# Fitting a nanobody to proteasome assembly chaperone 4

The site on this target, proteasome assembly chaperone 4 from Polyneoptera, is a patch of hydrophobic side chains on β-strands, bordered by polar residues and loops. A nanobody has to cover the greasy surface while finding partners for the polar groups around it.

Target sequence: MDISATPCKGPNSGMEQFSSLSLSDGPASIEYTQPSIKIHSFSTEVGETRVQFQVLKMNNSIFLWIGSRTEPTFDDLSVAVNSKYDNLPVSSRLFGNTSDLTSSNLSMRLVKRLGKPVYVSLNVPADRLFLNAIELRLQQETKAHPEKFGC

Starting nanobody: QVQLQESGGGLVQAGGSLRVSCAASGRISSRWVMAWFRQAPGKEREFLAAMFPGGITDYGDSVRGRFTISRDYAKNSVDLQLDGLRPEDTAVYYCAALDLSEPYPSGEENFYWGQGTQVTVSS

Residues are numbered sequentially along each chain, not by an antibody scheme. All structures and binding outcomes here were computed, not measured. Each trial made replacements in the current lead, the best design up to that point, and was compared with it.

In the starting model, the nanobody's CDR2 lay against the target's L56, M58 and F63, while CDR3 stretched from the target's I37 and I39 to P72. CDR1 and the framework added contacts at the margins.

## Trial 1: E109L

E109L in CDR3 was predicted to bind more weakly and was dropped. The glutamate had only grazed the target's I37, yet the leucine variant could not be placed reliably on the target. So faint a contact does not explain the loss.

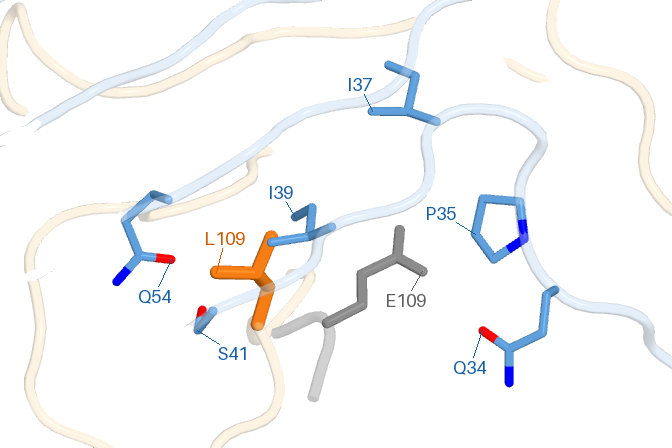
E109L, overlaid on the earlier pose near target I37 and I39, with the old side chain gray, the new one orange and the target's residues blue. Throughout, dashed lines are the polar contacts of just the one model drawn; the description keeps to bonds found in a majority of the models.

## Trial 2: L98F and F111L

L98F with F111L underperformed in silico, leaving the lead unchanged. These CDR3 residues had rested on the target's I39 and I37, respectively, and the variant had no dependable binding mode. Both positions stayed hydrophobic, so shape may matter here as well as greasiness.

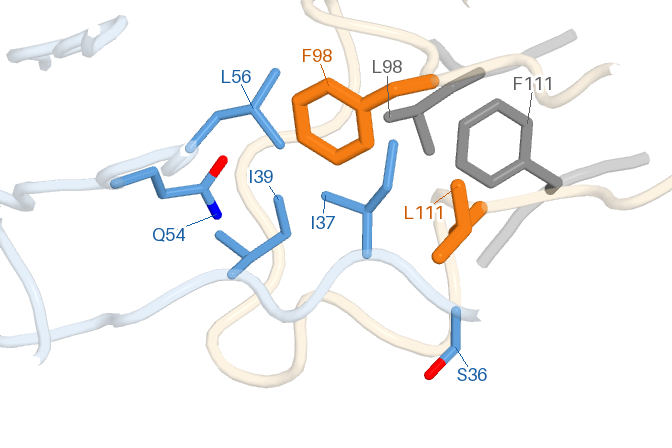
L98F and F111L beside target I37 and I39.

## Trial 3: S101L

S101L was predicted to bind far more tightly and became the current lead. Serine at this CDR3 position had touched the target's P72; leucine kept that contact and also reached W65. Covering the tryptophan ring with a nonpolar side chain probably supplied the benefit. Elsewhere, the nanobody's F52 gained the target's I37, and its D61 hydrogen-bonded to the target's N59.

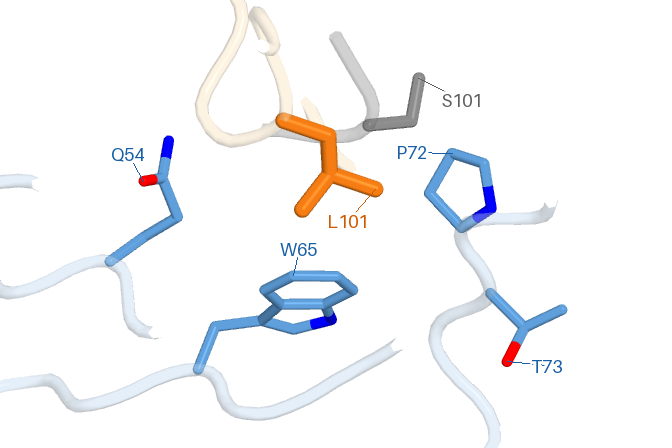
S101L with target W65 and P72.

## Trial 4: V33L and F52Y

V33L in CDR1 with F52Y in CDR2 was computed to be neutral and was not kept. Leucine settled against the target's I37 and L56, which valine had only brushed. Tyrosine held the target's L56 and M58 but gave up I37, so gain and loss may have cancelled.

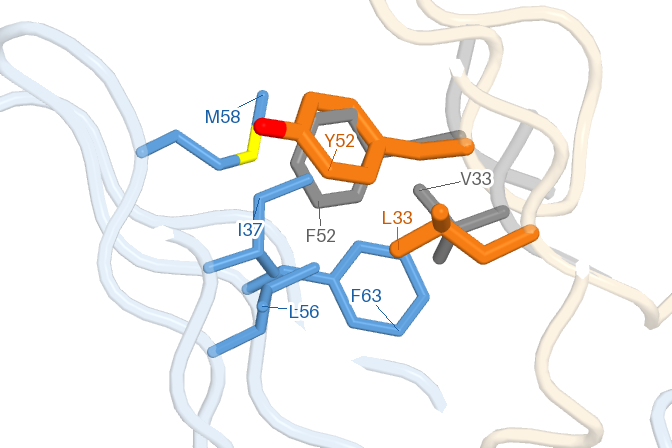
V33L and F52Y among target I37, L56 and M58.

## Trial 5: L100F and E102D

L100F with E102D, both in CDR3, was predicted to be harmless but no better, and the lead stood. Phenylalanine extended leucine's contact with the target's L56 to I39, Q54, F63 and W65, and D102's backbone hydrogen-bonded to Q54. However, the nanobody's P53 and I56 lost the target's F63, perhaps offsetting the wider coverage.

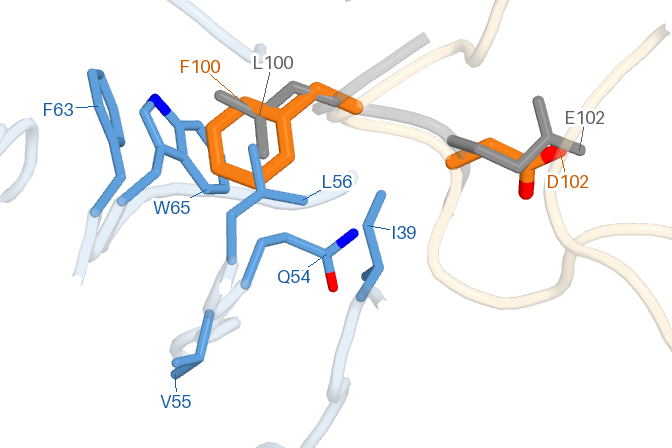
L100F and E102D near target Q54, L56, F63 and W65.

## Trial 6: D58H and L101S

D58H with L101S was computed to be strongly unfavorable and was discarded. In CDR2, D58 had lain against the target's M58 and hydrogen-bonded to the backbone of N59, while L101 had covered W65 and P72. With both replaced, no convincing complex emerged. Undoing the helpful leucine could account for this, leaving histidine's share unknown.

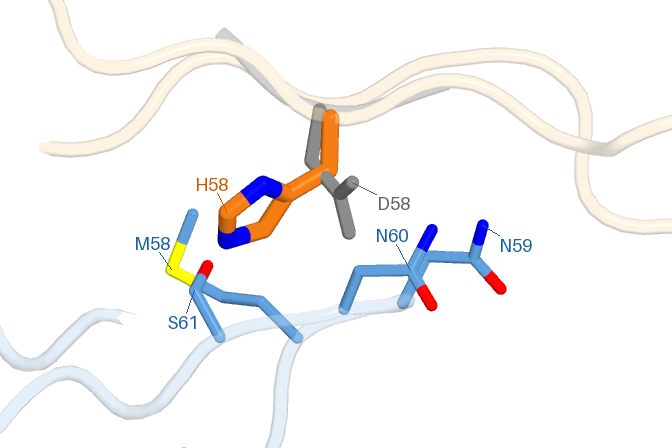
D58H overlaid on the earlier pose, next to target M58 and N59.

## Trial 7: T57A and L101S

T57A with L101S was predicted to bind much more weakly, so the current lead remained. Alanine lost the CDR2 threonine's slight contact with the target's M58. Serine still touched the target's W65 but not P72, the nanobody shifted, and CDR2 lost contact with I37 and F63. Given trial 3, removing leucine was the likelier cause.

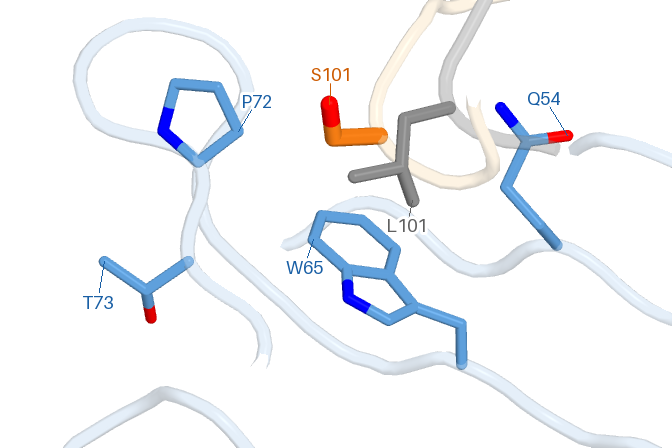
L101S beside target W65 and P72.

## Trial 8: D58E and S106D

D58E with S106D outperformed the current lead in silico and replaced it. The longer E58 retained aspartate's contacts and added hydrogen bonds to the target's S61 and the backbone of N60. In CDR3, where S106 had had no lasting partner, aspartate hydrogen-bonded to the target's H40 and formed a salt bridge with K148. Both carboxylates suited their polar surroundings, and either could have driven the gain.

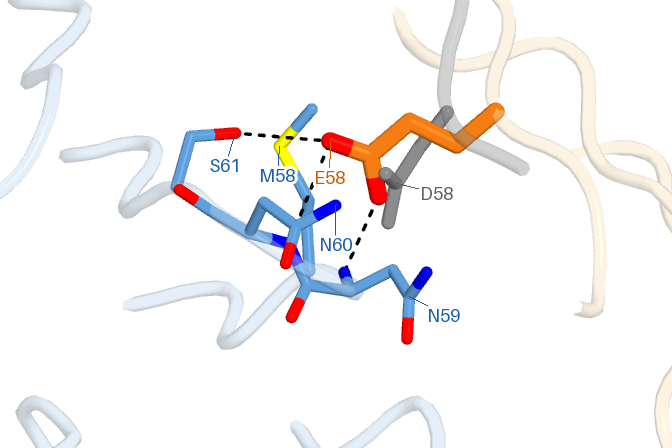
D58E along the target's M58, N59, N60 and S61.

## Trial 9: V33I and L100F

V33I with L100F was predicted to bind more tightly, and both were carried forward. Isoleucine added the target's I37 to valine's contact with L56. Phenylalanine kept leucine's contacts with the target's L56, F63 and W65 and added packing against I39 and Q54. L100F had brought no net gain in trial 5, so the different partner replacement or the changed lead presumably mattered.

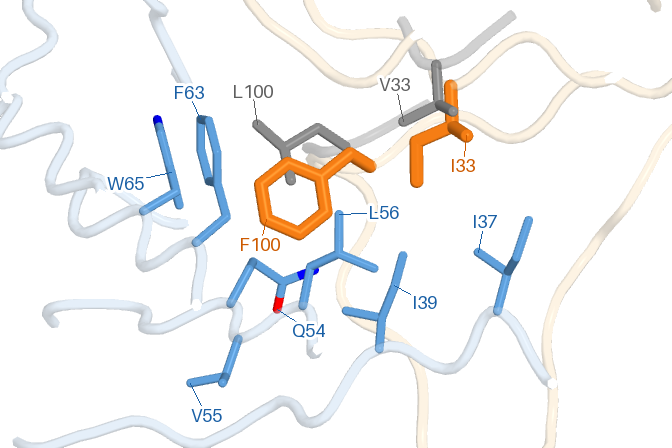
V33I and L100F against target I37, I39, L56, F63 and W65.

## Trial 10: E58H and F100L

E58H with F100L was predicted to be very harmful and was rejected. It removed both the carboxylate at the target's N59 loop and the ring spanning I39 to W65, and the variant found no reliable placement. Either loss could have been responsible.

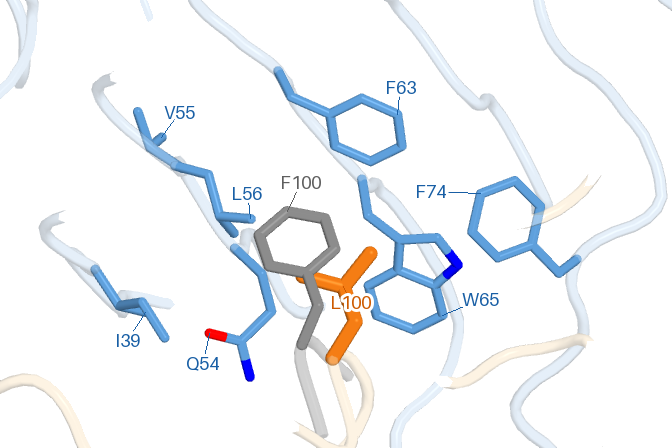
F100L near target I39, L56, F63 and W65.

## Trial 11: L98V and F100L

L98V with F100L underperformed by a wide margin in silico and was also set aside. Valine no longer reached the target's I39. L100 kept its backbone hydrogen bond to the target's Q54 but lost the packing against Q54 and L56. Shrinking both side chains probably left the hydrophobic patch poorly filled.

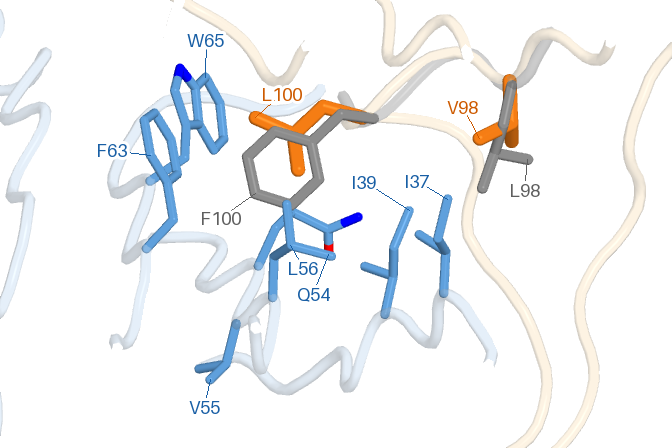
L98V and F100L facing target I39, Q54 and L56.

## Trial 12: I56W and D99L

I56W with D99L was computed to be highly unfavorable, and the lead was retained. In CDR2, I56 had fitted against the target's M58, F63 and Y119, whereas D99 in CDR3 only skimmed I39. The variant gave no trustworthy pose. Tryptophan may have been too bulky, or the aspartate may have supported the loop's shape.

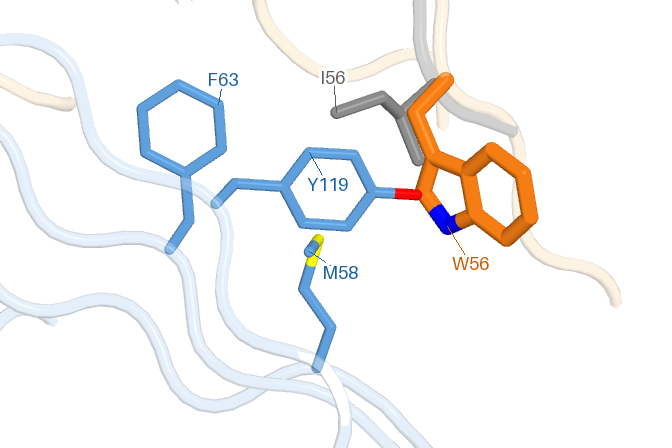
I56W overlaid on the earlier pose, beside target M58, F63 and Y119.

## Trial 13: T57A and Y104R

T57A with Y104R was predicted to be helpful, giving a new current lead. Position 57 had no persistent target contact before or after. In CDR3, arginine lost tyrosine's packing on the target's I39 but preserved the backbone hydrogen bond to S41. The neighboring P103 gained the target's Q52 and R69, while L101 left P72. The new side chains' contacts do not explain the gain, which may reflect an adjustment of the loop.

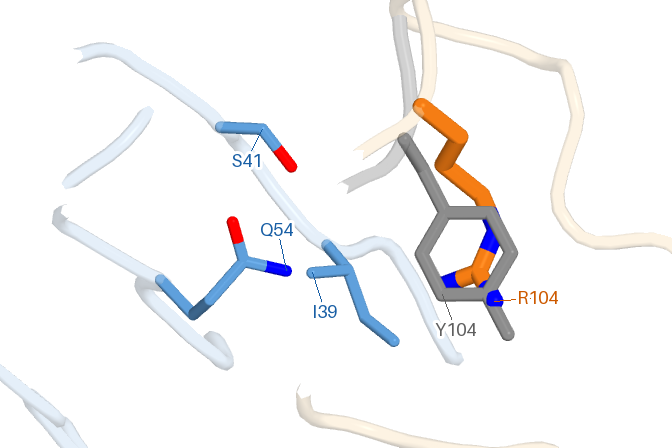
Y104R near target I39 and S41.

## Trial 14: P53M and E58N

P53M with E58N, both in CDR2, was predicted to bind far more weakly and was not adopted. Methionine touched the target's F63 and F74, as proline had. Asparagine kept the hydrogen bond to the target's N59 backbone but lost the one to its side chain. The nanobody's E102 and E109 also lost hydrogen bonds, suggesting that losing proline's rigidity or glutamate's reach and charge had effects beyond CDR2.

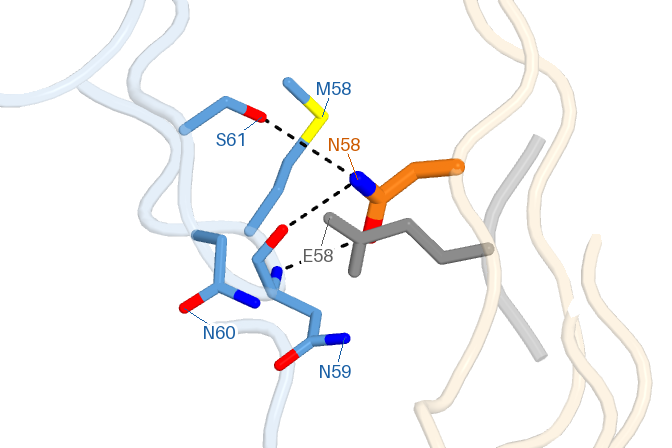
E58N next to target M58 and N59.

## Trial 15: L101G and D106S

L101G with D106S was computed to be very unfavorable, so the lead held. Glycine barely reached the target's W65, which leucine had covered. Serine still hydrogen-bonded to the target's H40 but could not form the salt bridge with K148. The nanobody shifted, plausibly because both a hydrophobic and a charged anchor were gone.

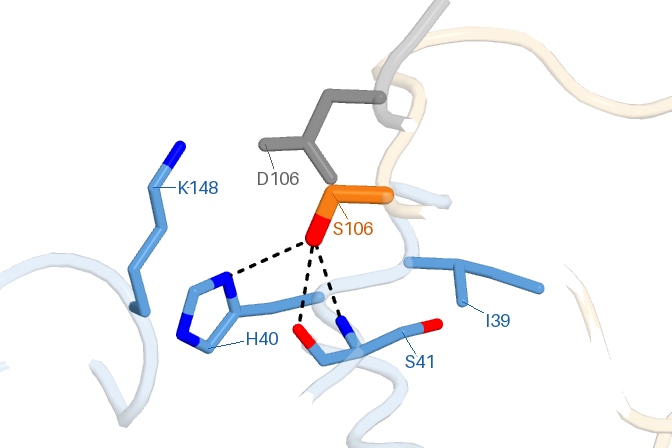
D106S beside target H40, S41 and K148.

## Trial 16: F52E and L98Q

F52E with L98Q underperformed in silico and was dropped. Glutamate stayed against the target's L56 and M58 but lost I37, and glutamine still touched I39. Although most of the packing survived, polar groups now faced nonpolar partners, which probably could not repay the cost of shedding water.

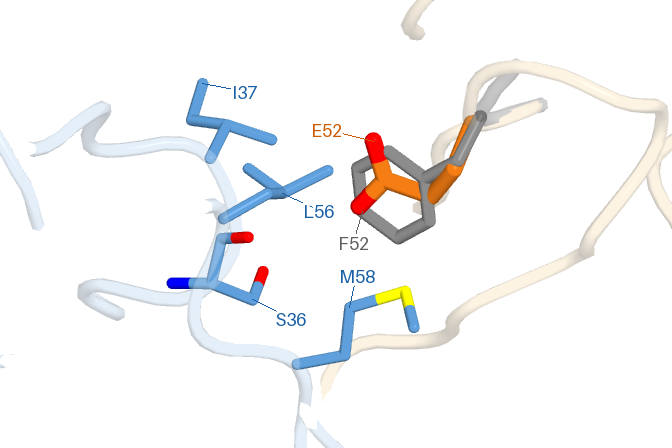
F52E among target I37, L56 and M58.

## Trial 17: L101G and R104P

L101G with R104P was predicted to be severely harmful and was not kept. L101 had covered the target's W65, and R104's backbone had hydrogen-bonded to S41; the variant could not be positioned with confidence. Glycine has no side chain to pack, and proline has no backbone NH to donate, so both may have contributed.

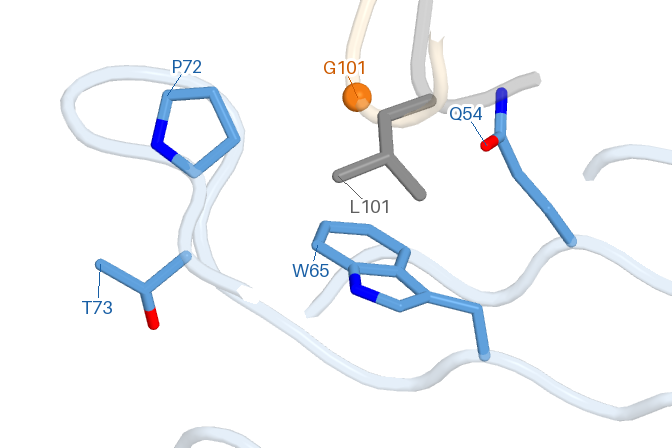
L101G near target W65 and P72.

## Trial 18: D106N and F111I

D106N with F111I was predicted to bind much more weakly, leaving the current lead in place. The neutral asparagine lost aspartate's links to the target's H40 and K148, isoleucine lost phenylalanine's contact with I37, and the pose moved. Both the charge and the ring may have helped hold CDR3 in position.

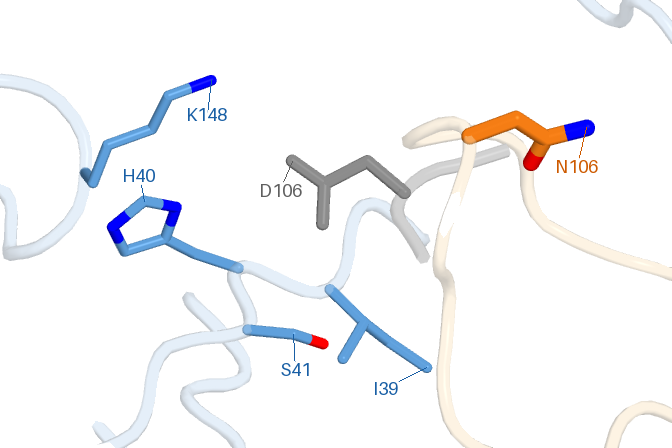
D106N with target H40 and K148.

## The final design

The best design came from trial 13 and carried V33I, T57A, D58E, L100F, S101L, Y104R and S106D. It was predicted to bind far more tightly than the starting nanobody, with a confidently modelled interface.

Final nanobody: QVQLQESGGGLVQAGGSLRVSCAASGRISSRWIMAWFRQAPGKEREFLAAMFPGGIAEYGDSVRGRFTISRDYAKNSVDLQLDGLRPEDTAVYYCAALDFLEPRPDGEENFYWGQGTQVTVSS

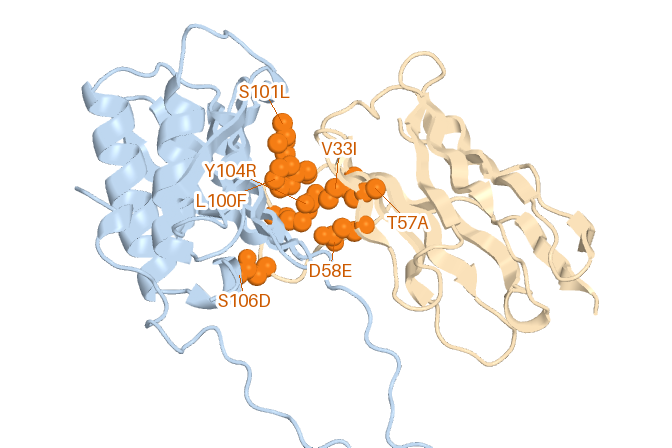
The final complex, with the target pale blue, the nanobody pale orange and the side chains that differ from the start shown as orange spheres.

## What this target wants

The predictions favor close hydrophobic coverage of the target's strands. The clearest case was the nanobody's L101 against the target's W65, the only gain traced to a single replacement. Beside it, F100 spanned the target's I39, L56, F63 and W65. The nanobody's I33, F52, P53, I56, L98 and F111 completed the nonpolar surface, though their individual contributions were not isolated.

At the rim, the predictions favor acidic side chains: E58 at the target's N59 loop and D106 at its H40 and K148. They also favor keeping E109, which in the final model touched the target's K38 and hydrogen-bonded to the backbone of I39. Backbone hydrogen bonds from the nanobody's 100 and 102 to the target's Q54, and from 104 to S41, further secured CDR3.

The modelled losses, mostly from paired replacements, argue against shrinking nanobody residues 98, 100, 101 or 111, putting polar groups at 52 and 98, or removing the charge at 58, 106 or 109. Tryptophan at 56 and proline at 104 were also suspect. Extra contacts did not guarantee a predicted gain; the favored designs matched each side chain's size and polarity to the surface beneath it.